The target is an iron-sulfur cluster repair di-iron protein from an unclassified Thalassospira.

Target sequence: MCADAQTVPVASDFLNRRVGELAASIPGATRVFRRHRINFCCAGERELIQAIEKRGLDAQVIVDELVALENVDDALPVAADTPTLITFILNRYHDTHRAELQELVLLARKVERVHANDENCPIGLSAILEELLIDLNDHMIKEETVLFPVMLNADAMVMGPIAQMRFEHENHGEYIHRLEAVTSHLSLPGGACNSWRALYDGVAKLIEDLVAHIYIENRVLFPRFER

Starting nanobody, numbered sequentially rather than by an antibody scheme: QVQLQESGGGLVQAGGSLRLSCAASGRTSSISISGWFRQAPGKEREFVAAINLSGGSTNYADSVKGRFTISRDNAKNTVYLQMNSLKPEDTAVYYCAAFVRVGGLIYDDYWGQGTQVTVSS

Predicted complex (target, then binder):
Amino acid sequence: MCADAQTVPVASDFLNRRVGELAASIPGATRVFRRHRINFCCAGERELIQAIEKRGLDAQVIVDELVALENVDDALPVAADTPTLITFILNRYHDTHRAELQELVLLARKVERVHANDENCPIGLSAILEELLIDLNDHMIKEETVLFPVMLNADAMVMGPIAQMRFEHENHGEYIHRLEAVTSHLSLPGGACNSWRALYDGVAKLIEDLVAHIYIENRVLFPRFER
Amino acid sequence: QVQLQESGGGLVQAGGSLRLSCAASGRTSSISISGWFRQAPGKEREFVAAINLSGGSTNYADSVKGRFTISRDNAKNTVYLQMNSLKPEDTAVYYCAAFVRVGGLIYDDYWGQGTQVTVSS
Repeated sequence: MCADAQTVPVASDFLNRRVGELAASIPGATRVFRRHRINFCCAGERELIQAIEKRGLDAQVIVDELVALENVDDALPVAADTPTLITFILNRYHDTHRAELQELVLLARKVERVHANDENCPIGLSAILEELLIDLNDHMIKEETVLFPVMLNADAMVMGPIAQMRFEHENHGEYIHRLEAVTSHLSLPGGACNSWRALYDGVAKLIEDLVAHIYIENRVLFPRFER
Repeated sequence: QVQLQESGGGLVQAGGSLRLSCAASGRTSSISISGWFRQAPGKEREFVAAINLSGGSTNYADSVKGRFTISRDNAKNTVYLQMNSLKPEDTAVYYCAAFVRVGGLIYDDYWGQGTQVTVSS
């Protein structure tokens, strides 16, 4: 099987794309945006070029970093049929969030206890993660037990439930902001222990996954049922 | 039973603003969520914005976020859509919707007749 050179992304396309879309569709893009203080959660509708200009950043640096990420084989299945898409969401996001959040809460509690006297300690991180675990699990249960079964079997009268899920997705987006704030944008202090490093790596992954999860539901799945 | 009436549509130049209103009558206290949808000629209807009437939370389609604002006046049983920085792509018939929770995640849907918004280049 030969690679088709015509499928290689064109680097200049990034500047006209929206920051929020890039954050959701390119694995690792949230780390790039975080490093450069580009808001991808609350101001994600801004085109990348506009965000770069607002921050006074070097566009070529940002584009080069994003190009480097495009070699990752983790594309969202935006063209998949609805049953395949729902199965993907359940396995890739719902099951994963449940497992990872439980571990992150415990790890955050440990880091907060061990490093309580460190001025960089992310005091309150475990509380935010606990709140998110409860709220996100309740949200996912509603999708799993009510919304997704209706989408798979009846395809009727789902606009009310979808509207409610969109509200809850906004709330989940606010958790991302809170996680970024309490961790100073996941900035590890010099000499941070392995638990602290693992915690921030895990939170960074959670944020990336949640952004993509919300994107695929809001932009791919839900529109199929709002027409 | 809920009845919805949109108003405030019209012709506006690109970059301009309009405010749409959705007046509700009937069993208005039962409305849990109000929203706006739009349909351009030859296209499928799409979500624009919604407001949760109990807590005031809002949600927007990505294409309008930062330009459109949904709000409410409970005394008048009216929901508004403030549309700023309008683009030709915003040209559509705008429909108001109300969703009445009847239990759990089960809702009854109510729709207005629509109001035309035309944005000239």

All the structures and effects that follow are computed predictions, plausible but untested by experiment.

We begin with F99V in the binder's CDR3, which ranks far worse than the starting design, our initial reference. Phe99 lies against the target's Met159 and Gly160, and with valine the nanobody cannot be placed reliably. Glycine leaves the helix backbone exposed, and a broad ring probably covers it better than a short, branched side chain.

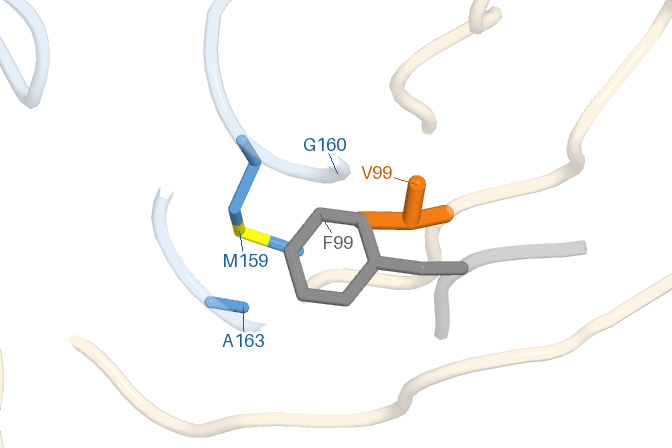
F99V beside target Met159, Gly160 and Ala163, with the old side chain gray, the new one orange and target residues blue. Here and below, any dashes link polar atoms that lie close in one sampled model; the discussion ignores those that don't recur across predictions.

In CDR2, I51M is predicted to be neutral. Isoleucine and methionine both merely graze the target's Phe167, so there seems little to gain or lose, and Ile51 stays.

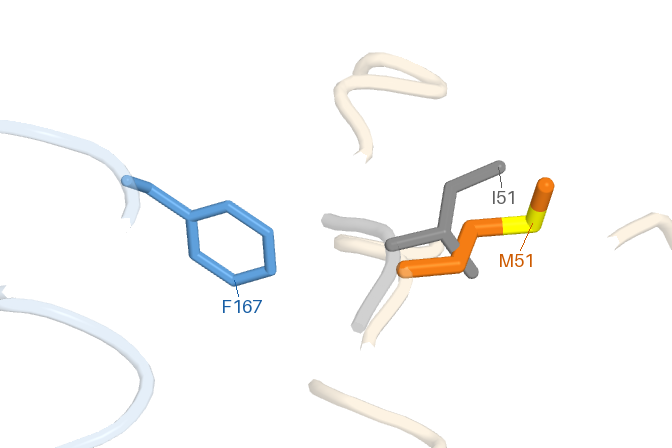
I51M near target Phe167.

T58D, also in CDR2, ranks about level with the reference and is not kept. Like threonine, aspartate only brushes the target's Phe167 and Glu170, perhaps too lightly for its negative charge to matter.

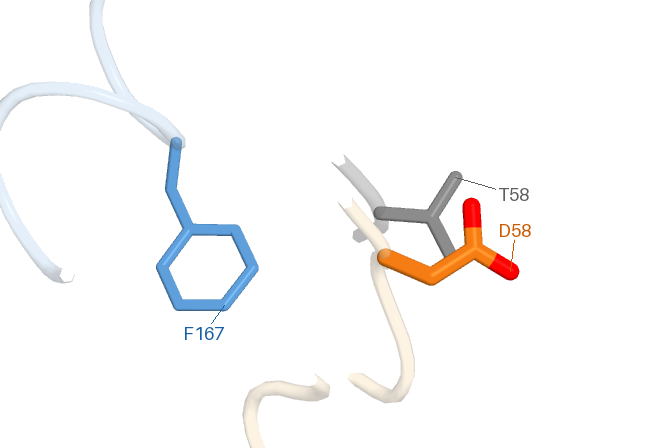
T58D with target Phe167.

The mutation F99L is predicted to weaken binding greatly. Where phenylalanine covers the target's Met159 and Gly160, leucine yields no dependable complex. Leucine is hydrophobic and larger than valine, so this suggests that the flat ring itself matters.

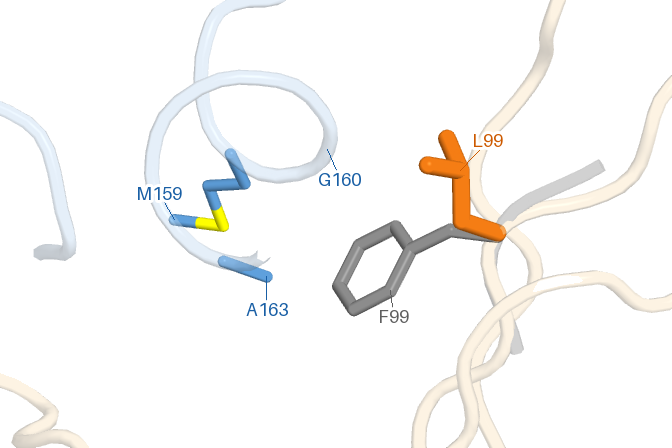
F99L laid onto the reference pose, with target Met159, Gly160 and Ala163.

Over in CDR1, I33V is expected to hurt badly. Ile33 nestles against the target's Ala163, Gln164 and Phe167, while the mutant has no convincing position on the target. Only one carbon is removed, so this patch may need the full reach of isoleucine.

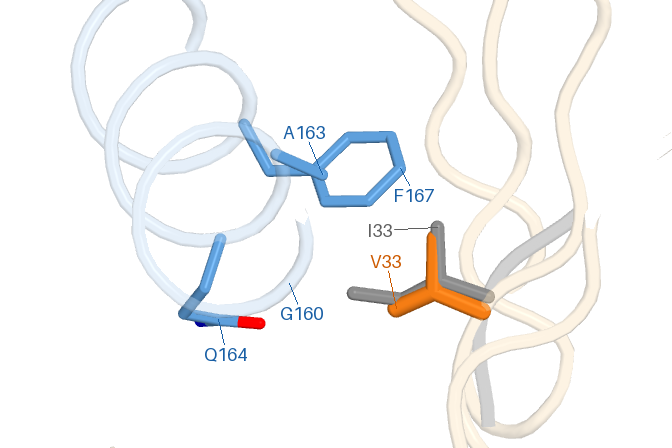
I33V among target Gly160, Ala163, Gln164 and Phe167.

With the triple mutant N59R/R101K/Y107N, the modelled interaction gets weaker. Asn59 hydrogen-bonds to the target's Glu170 and to the backbone of its Arg166; arginine loses those bonds and brings its positive charge close to that of Arg166. Asn107 keeps the tyrosine's contact with target Pro161 but not with Gly160, while residue 101 skims target Gln164 either way. The binder's Arg45 and Phe47 lose their packing too. Charge repulsion and lost contacts could both contribute, and we cannot single out one mutation.

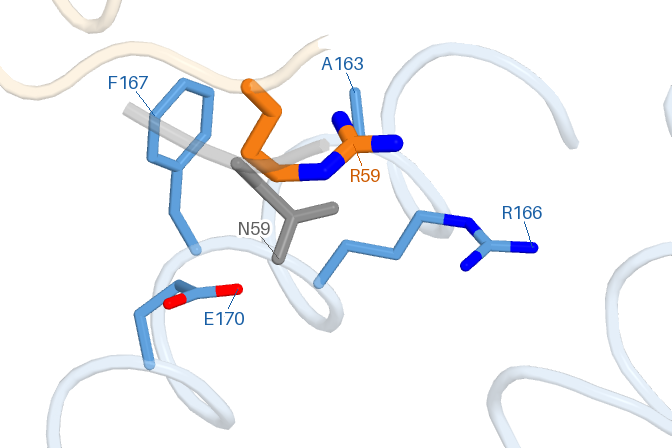
N59R with target Ala163, Arg166, Phe167 and Glu170.

Another combination, N59Y/R101K/L105G, is predicted to be strongly deleterious. No reliable complex emerges, so we can reason only from the old contacts. Leu105 sits among the target's Lys142, Val146, Pro161, Gln164 and Met165, and glycine has no side chain to fill that space. That looks costly, but the hydrogen-bonding Asn59 and the peripheral Arg101 change at the same time.

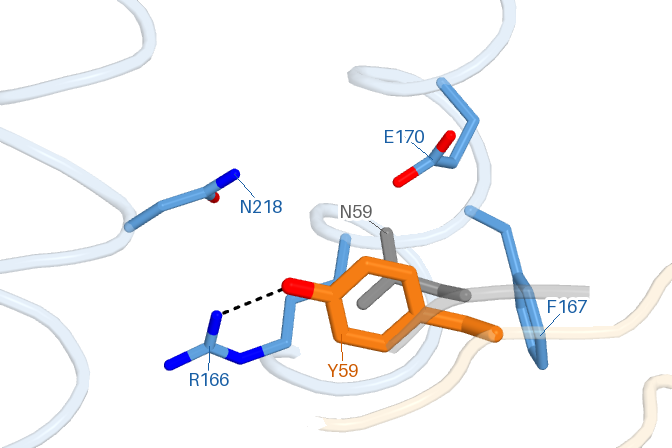
N59Y with target Arg166, Phe167, Glu170 and Asn218.

Now take I51Y, which is expected to help and becomes the new reference. Tyrosine makes only glancing contact with the target's Phe167, just as isoleucine does, so the local contacts do not explain the gain. Elsewhere, the binder's framework residue Arg45 acquires a hydrogen bond to the backbone of target Glu226. The larger residue may subtly alter how the nanobody sits.

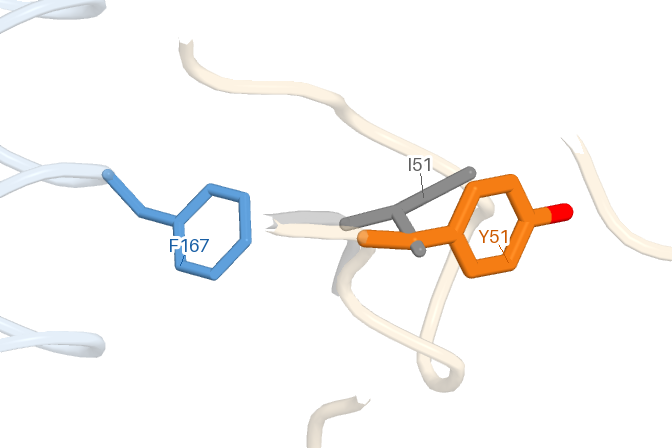
I51Y near target Phe167.

On this Tyr51 background, S57D/Y107N/D109E ranks far worse, and its binding mode is uncertain. In the reference, Ser57 lies at the edge of target Phe167, Tyr107 rests on target Gly160 and Pro161, and Asp109 meets target Met157. Aromatic rings pack well against proline, which makes the loss of tyrosine a plausible cause, though this mutant cannot separate the three changes.

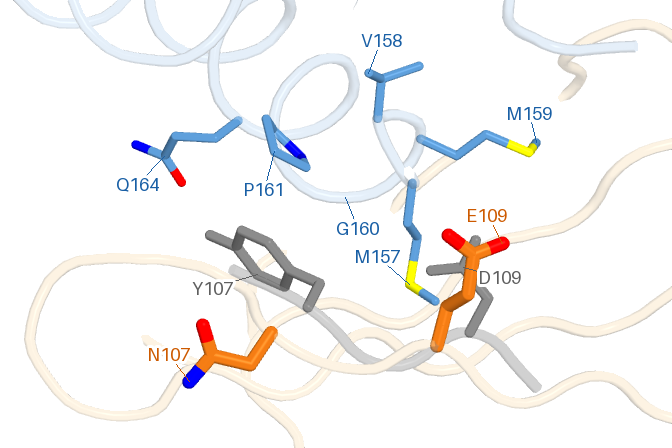
D109E and Y107N beside target Met157 through Pro161, and Gln164.

S57I alone makes the modelled interaction much weaker. Isoleucine presses against the target's Phe167, which serine hardly reaches, but the hydrogen bond from binder Arg45 to target Glu226 disappears. Extra bulk here may shift the nanobody, so that a new hydrophobic contact comes at a cost elsewhere.

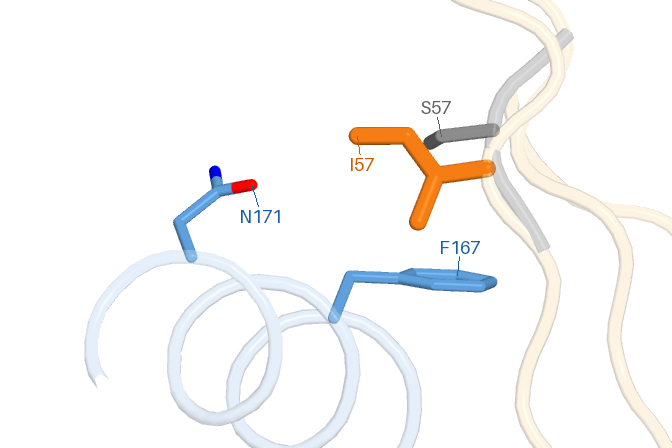
S57I with target Phe167 and Asn171.

T58A is expected to make little difference, and the reference stands. Alanine still brushes the target's Phe167 but no longer its Glu170, and the binder's Asn59 loses its hydrogen bond to that glutamate. Apparently this bond is not decisive by itself.

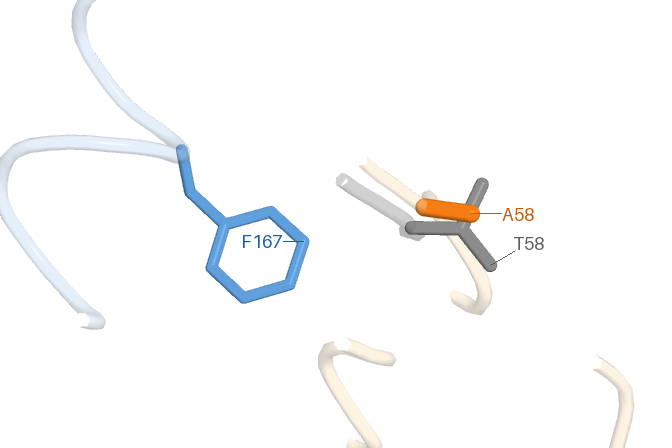
T58A beside target Phe167.

Three CDR2 mutations together, G55S/T58P/N59S, are predicted to strengthen binding, and all join Tyr51 in the reference. Residue 55 has no lasting contact with the target before or after, and Pro58 is as peripheral as threonine. Ser59 gives up the asparagine's hydrogen bonds but fits against the target's Arg166, Phe167 and Glu170. Meanwhile, the binder's Asp62 is no longer close to the like-charged target Glu45. Relief of that repulsion, a backbone stiffened by proline or the smaller residue at 59 could each contribute.

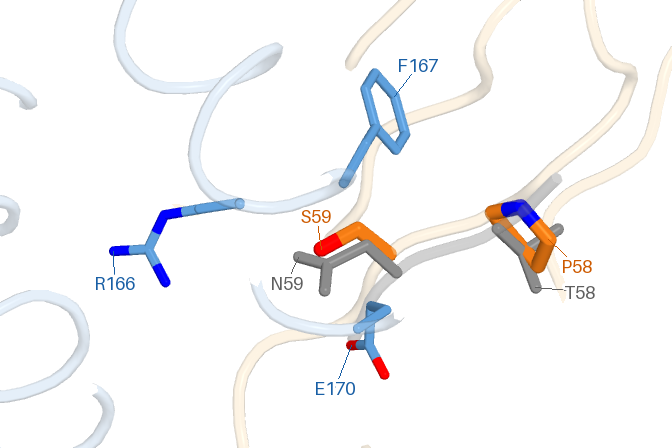
N59S and T58P with target Arg166, Phe167 and Glu170.

Against this reference, N52G/P58R/F99Y is expected to hurt severely, and the mutant cannot be positioned with confidence. Glycine removes the side chain with which Asn52 meets target Phe167, and arginine replaces the rigid, peripheral Pro58. Tyrosine keeps the ring that covers target Met159 and Gly160 but adds a polar hydroxyl. A looser CDR2 might be responsible, so we cannot judge Tyr99 alone.

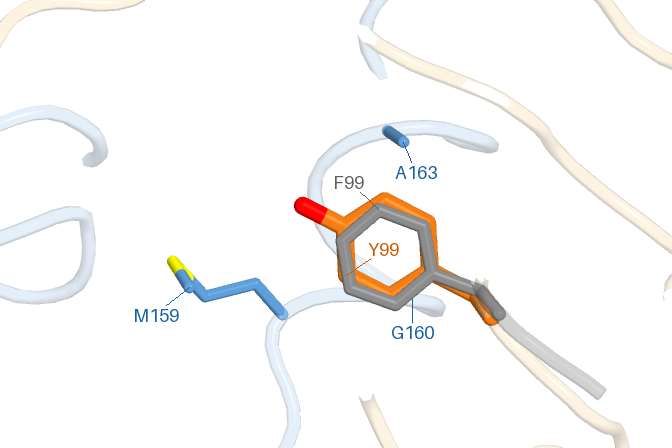
F99Y beside target Met159, Gly160 and Ala163.

A50V, at the start of CDR2, is predicted to be beneficial and is carried forward. Alanine touches the target's Phe167, whereas valine reaches Ala163 as well, probably filling a small hydrophobic gap along the helix. The binder's Ser59 also gains a hydrogen bond to target Glu170. In exchange, binder Ile33 loses contact with target Gln164, and binder Lys65 loses its salt bridge to Glu170.

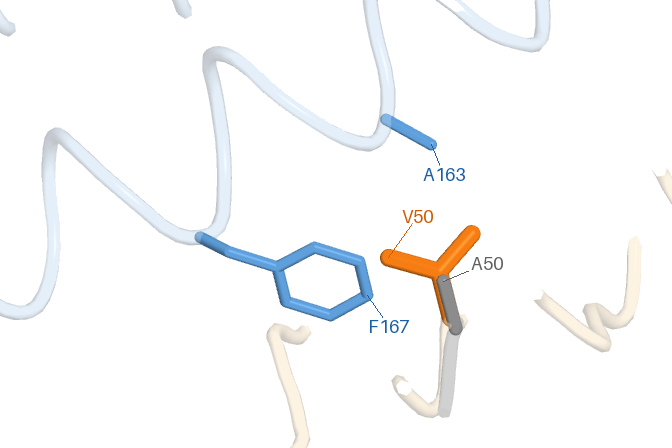
A50V with target Ala163 and Phe167.

Back in CDR3, F99T ranks far below the Val50 reference. Small, polar threonine replaces the ring lying on the target's Met159 and Gly160, and no trustworthy arrangement results. Together with valine and leucine, it points to a need for a large, flat side chain here.

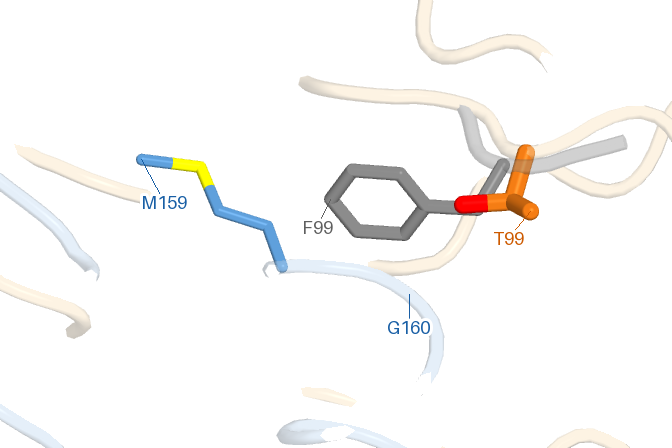
F99T laid onto the reference pose, with target Met159 and Gly160.

With V50M, binding is predicted to weaken sharply. Methionine contacts the same target residues as valine, Ala163 and Phe167, and binder Asp62 newly touches target Gly44, so the contacts offer no clear explanation. Since valine outranks both alanine and methionine, the space may suit only a compact side chain of intermediate size.

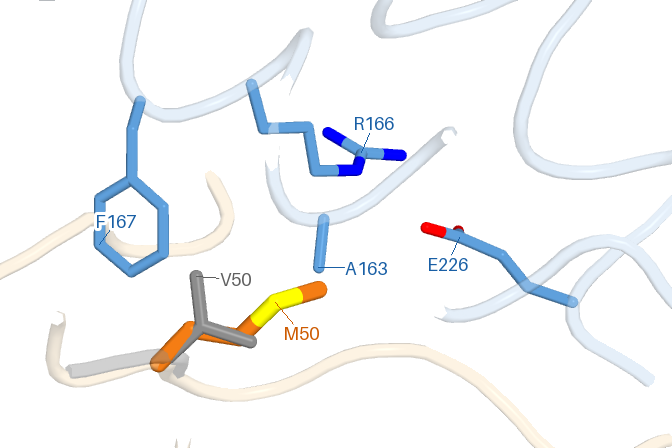
V50M with the reference binder laid onto the new pose, showing target Ala163, Arg166, Phe167 and Glu226.

Y107N on its own is predicted to be highly deleterious. Without the tyrosine ring over the target's Gly160 and Pro161, the nanobody's placement becomes doubtful. A small amide is probably a poor substitute on this surface. The mutation may well have contributed to the decline of both triple mutants that contain it, although their backgrounds differ.

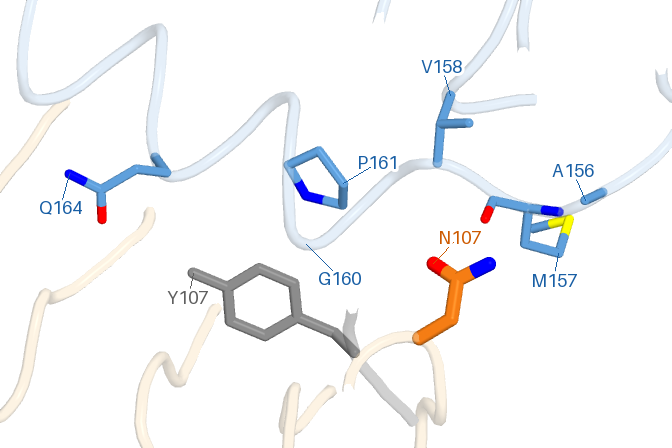
Y107N laid onto the reference pose, with target Ala156, Met157, Val158, Gly160, Pro161 and Gln164.

The best design overall is therefore A50V/I51Y/G55S/T58P/N59S. It ranks far better than the starting nanobody, and its interface is predicted with confidence.

Final sequence: QVQLQESGGGLVQAGGSLRLSCAASGRTSSISISGWFRQAPGKEREFVAVYNLSSGSPSYADSVKGRFTISRDNAKNTVYLQMNSLKPEDTAVYYCAAFVRVGGLIYDDYWGQGTQVTVSS

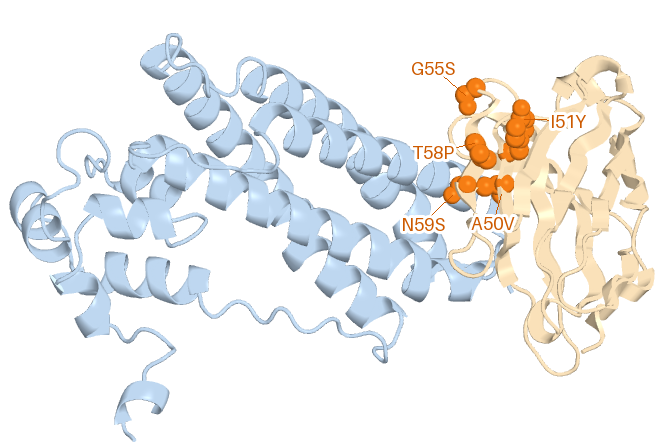
The final complex, with the target pale blue, the binder pale orange and the side chains that differ from the start as orange spheres.

So what does this target want from a binder? The predictions favor close, largely hydrophobic coverage of its helical surface from Met159 to Glu170. At one end, the binder's aromatic Phe99 and Tyr107 cover target Met159, Gly160 and Pro161, while binder Leu105, never changed alone, reaches toward target Val146 and Met165. Further along, target Ala163 and Phe167 are best served by branched aliphatic side chains of just the size of the binder's Ile33 and Val50, with Asn52 alongside. Tyrosine is favored at binder position 51, apparently indirectly, and a small, polar Ser59 near target Arg166 and Glu170 is favored in company with Ser55 and Pro58.

The modelled interface also extends onto the framework, which these mutants leave untested. The binder's Phe37, Phe47 and Trp111 supply aromatic packing, its Arg45 hydrogen-bonds to the backbone of target Glu226 and Arg227, and its Asp62 forms a salt bridge with target Arg219.

On the binder, the predictions argue against removing the rings at 99 and 107, shortening Ile33, or adding bulk such as methionine at 50 or isoleucine at 57. More tentatively, they disfavor stripping the side chain from 105 or placing a positive charge at 59, next to the target's Arg166.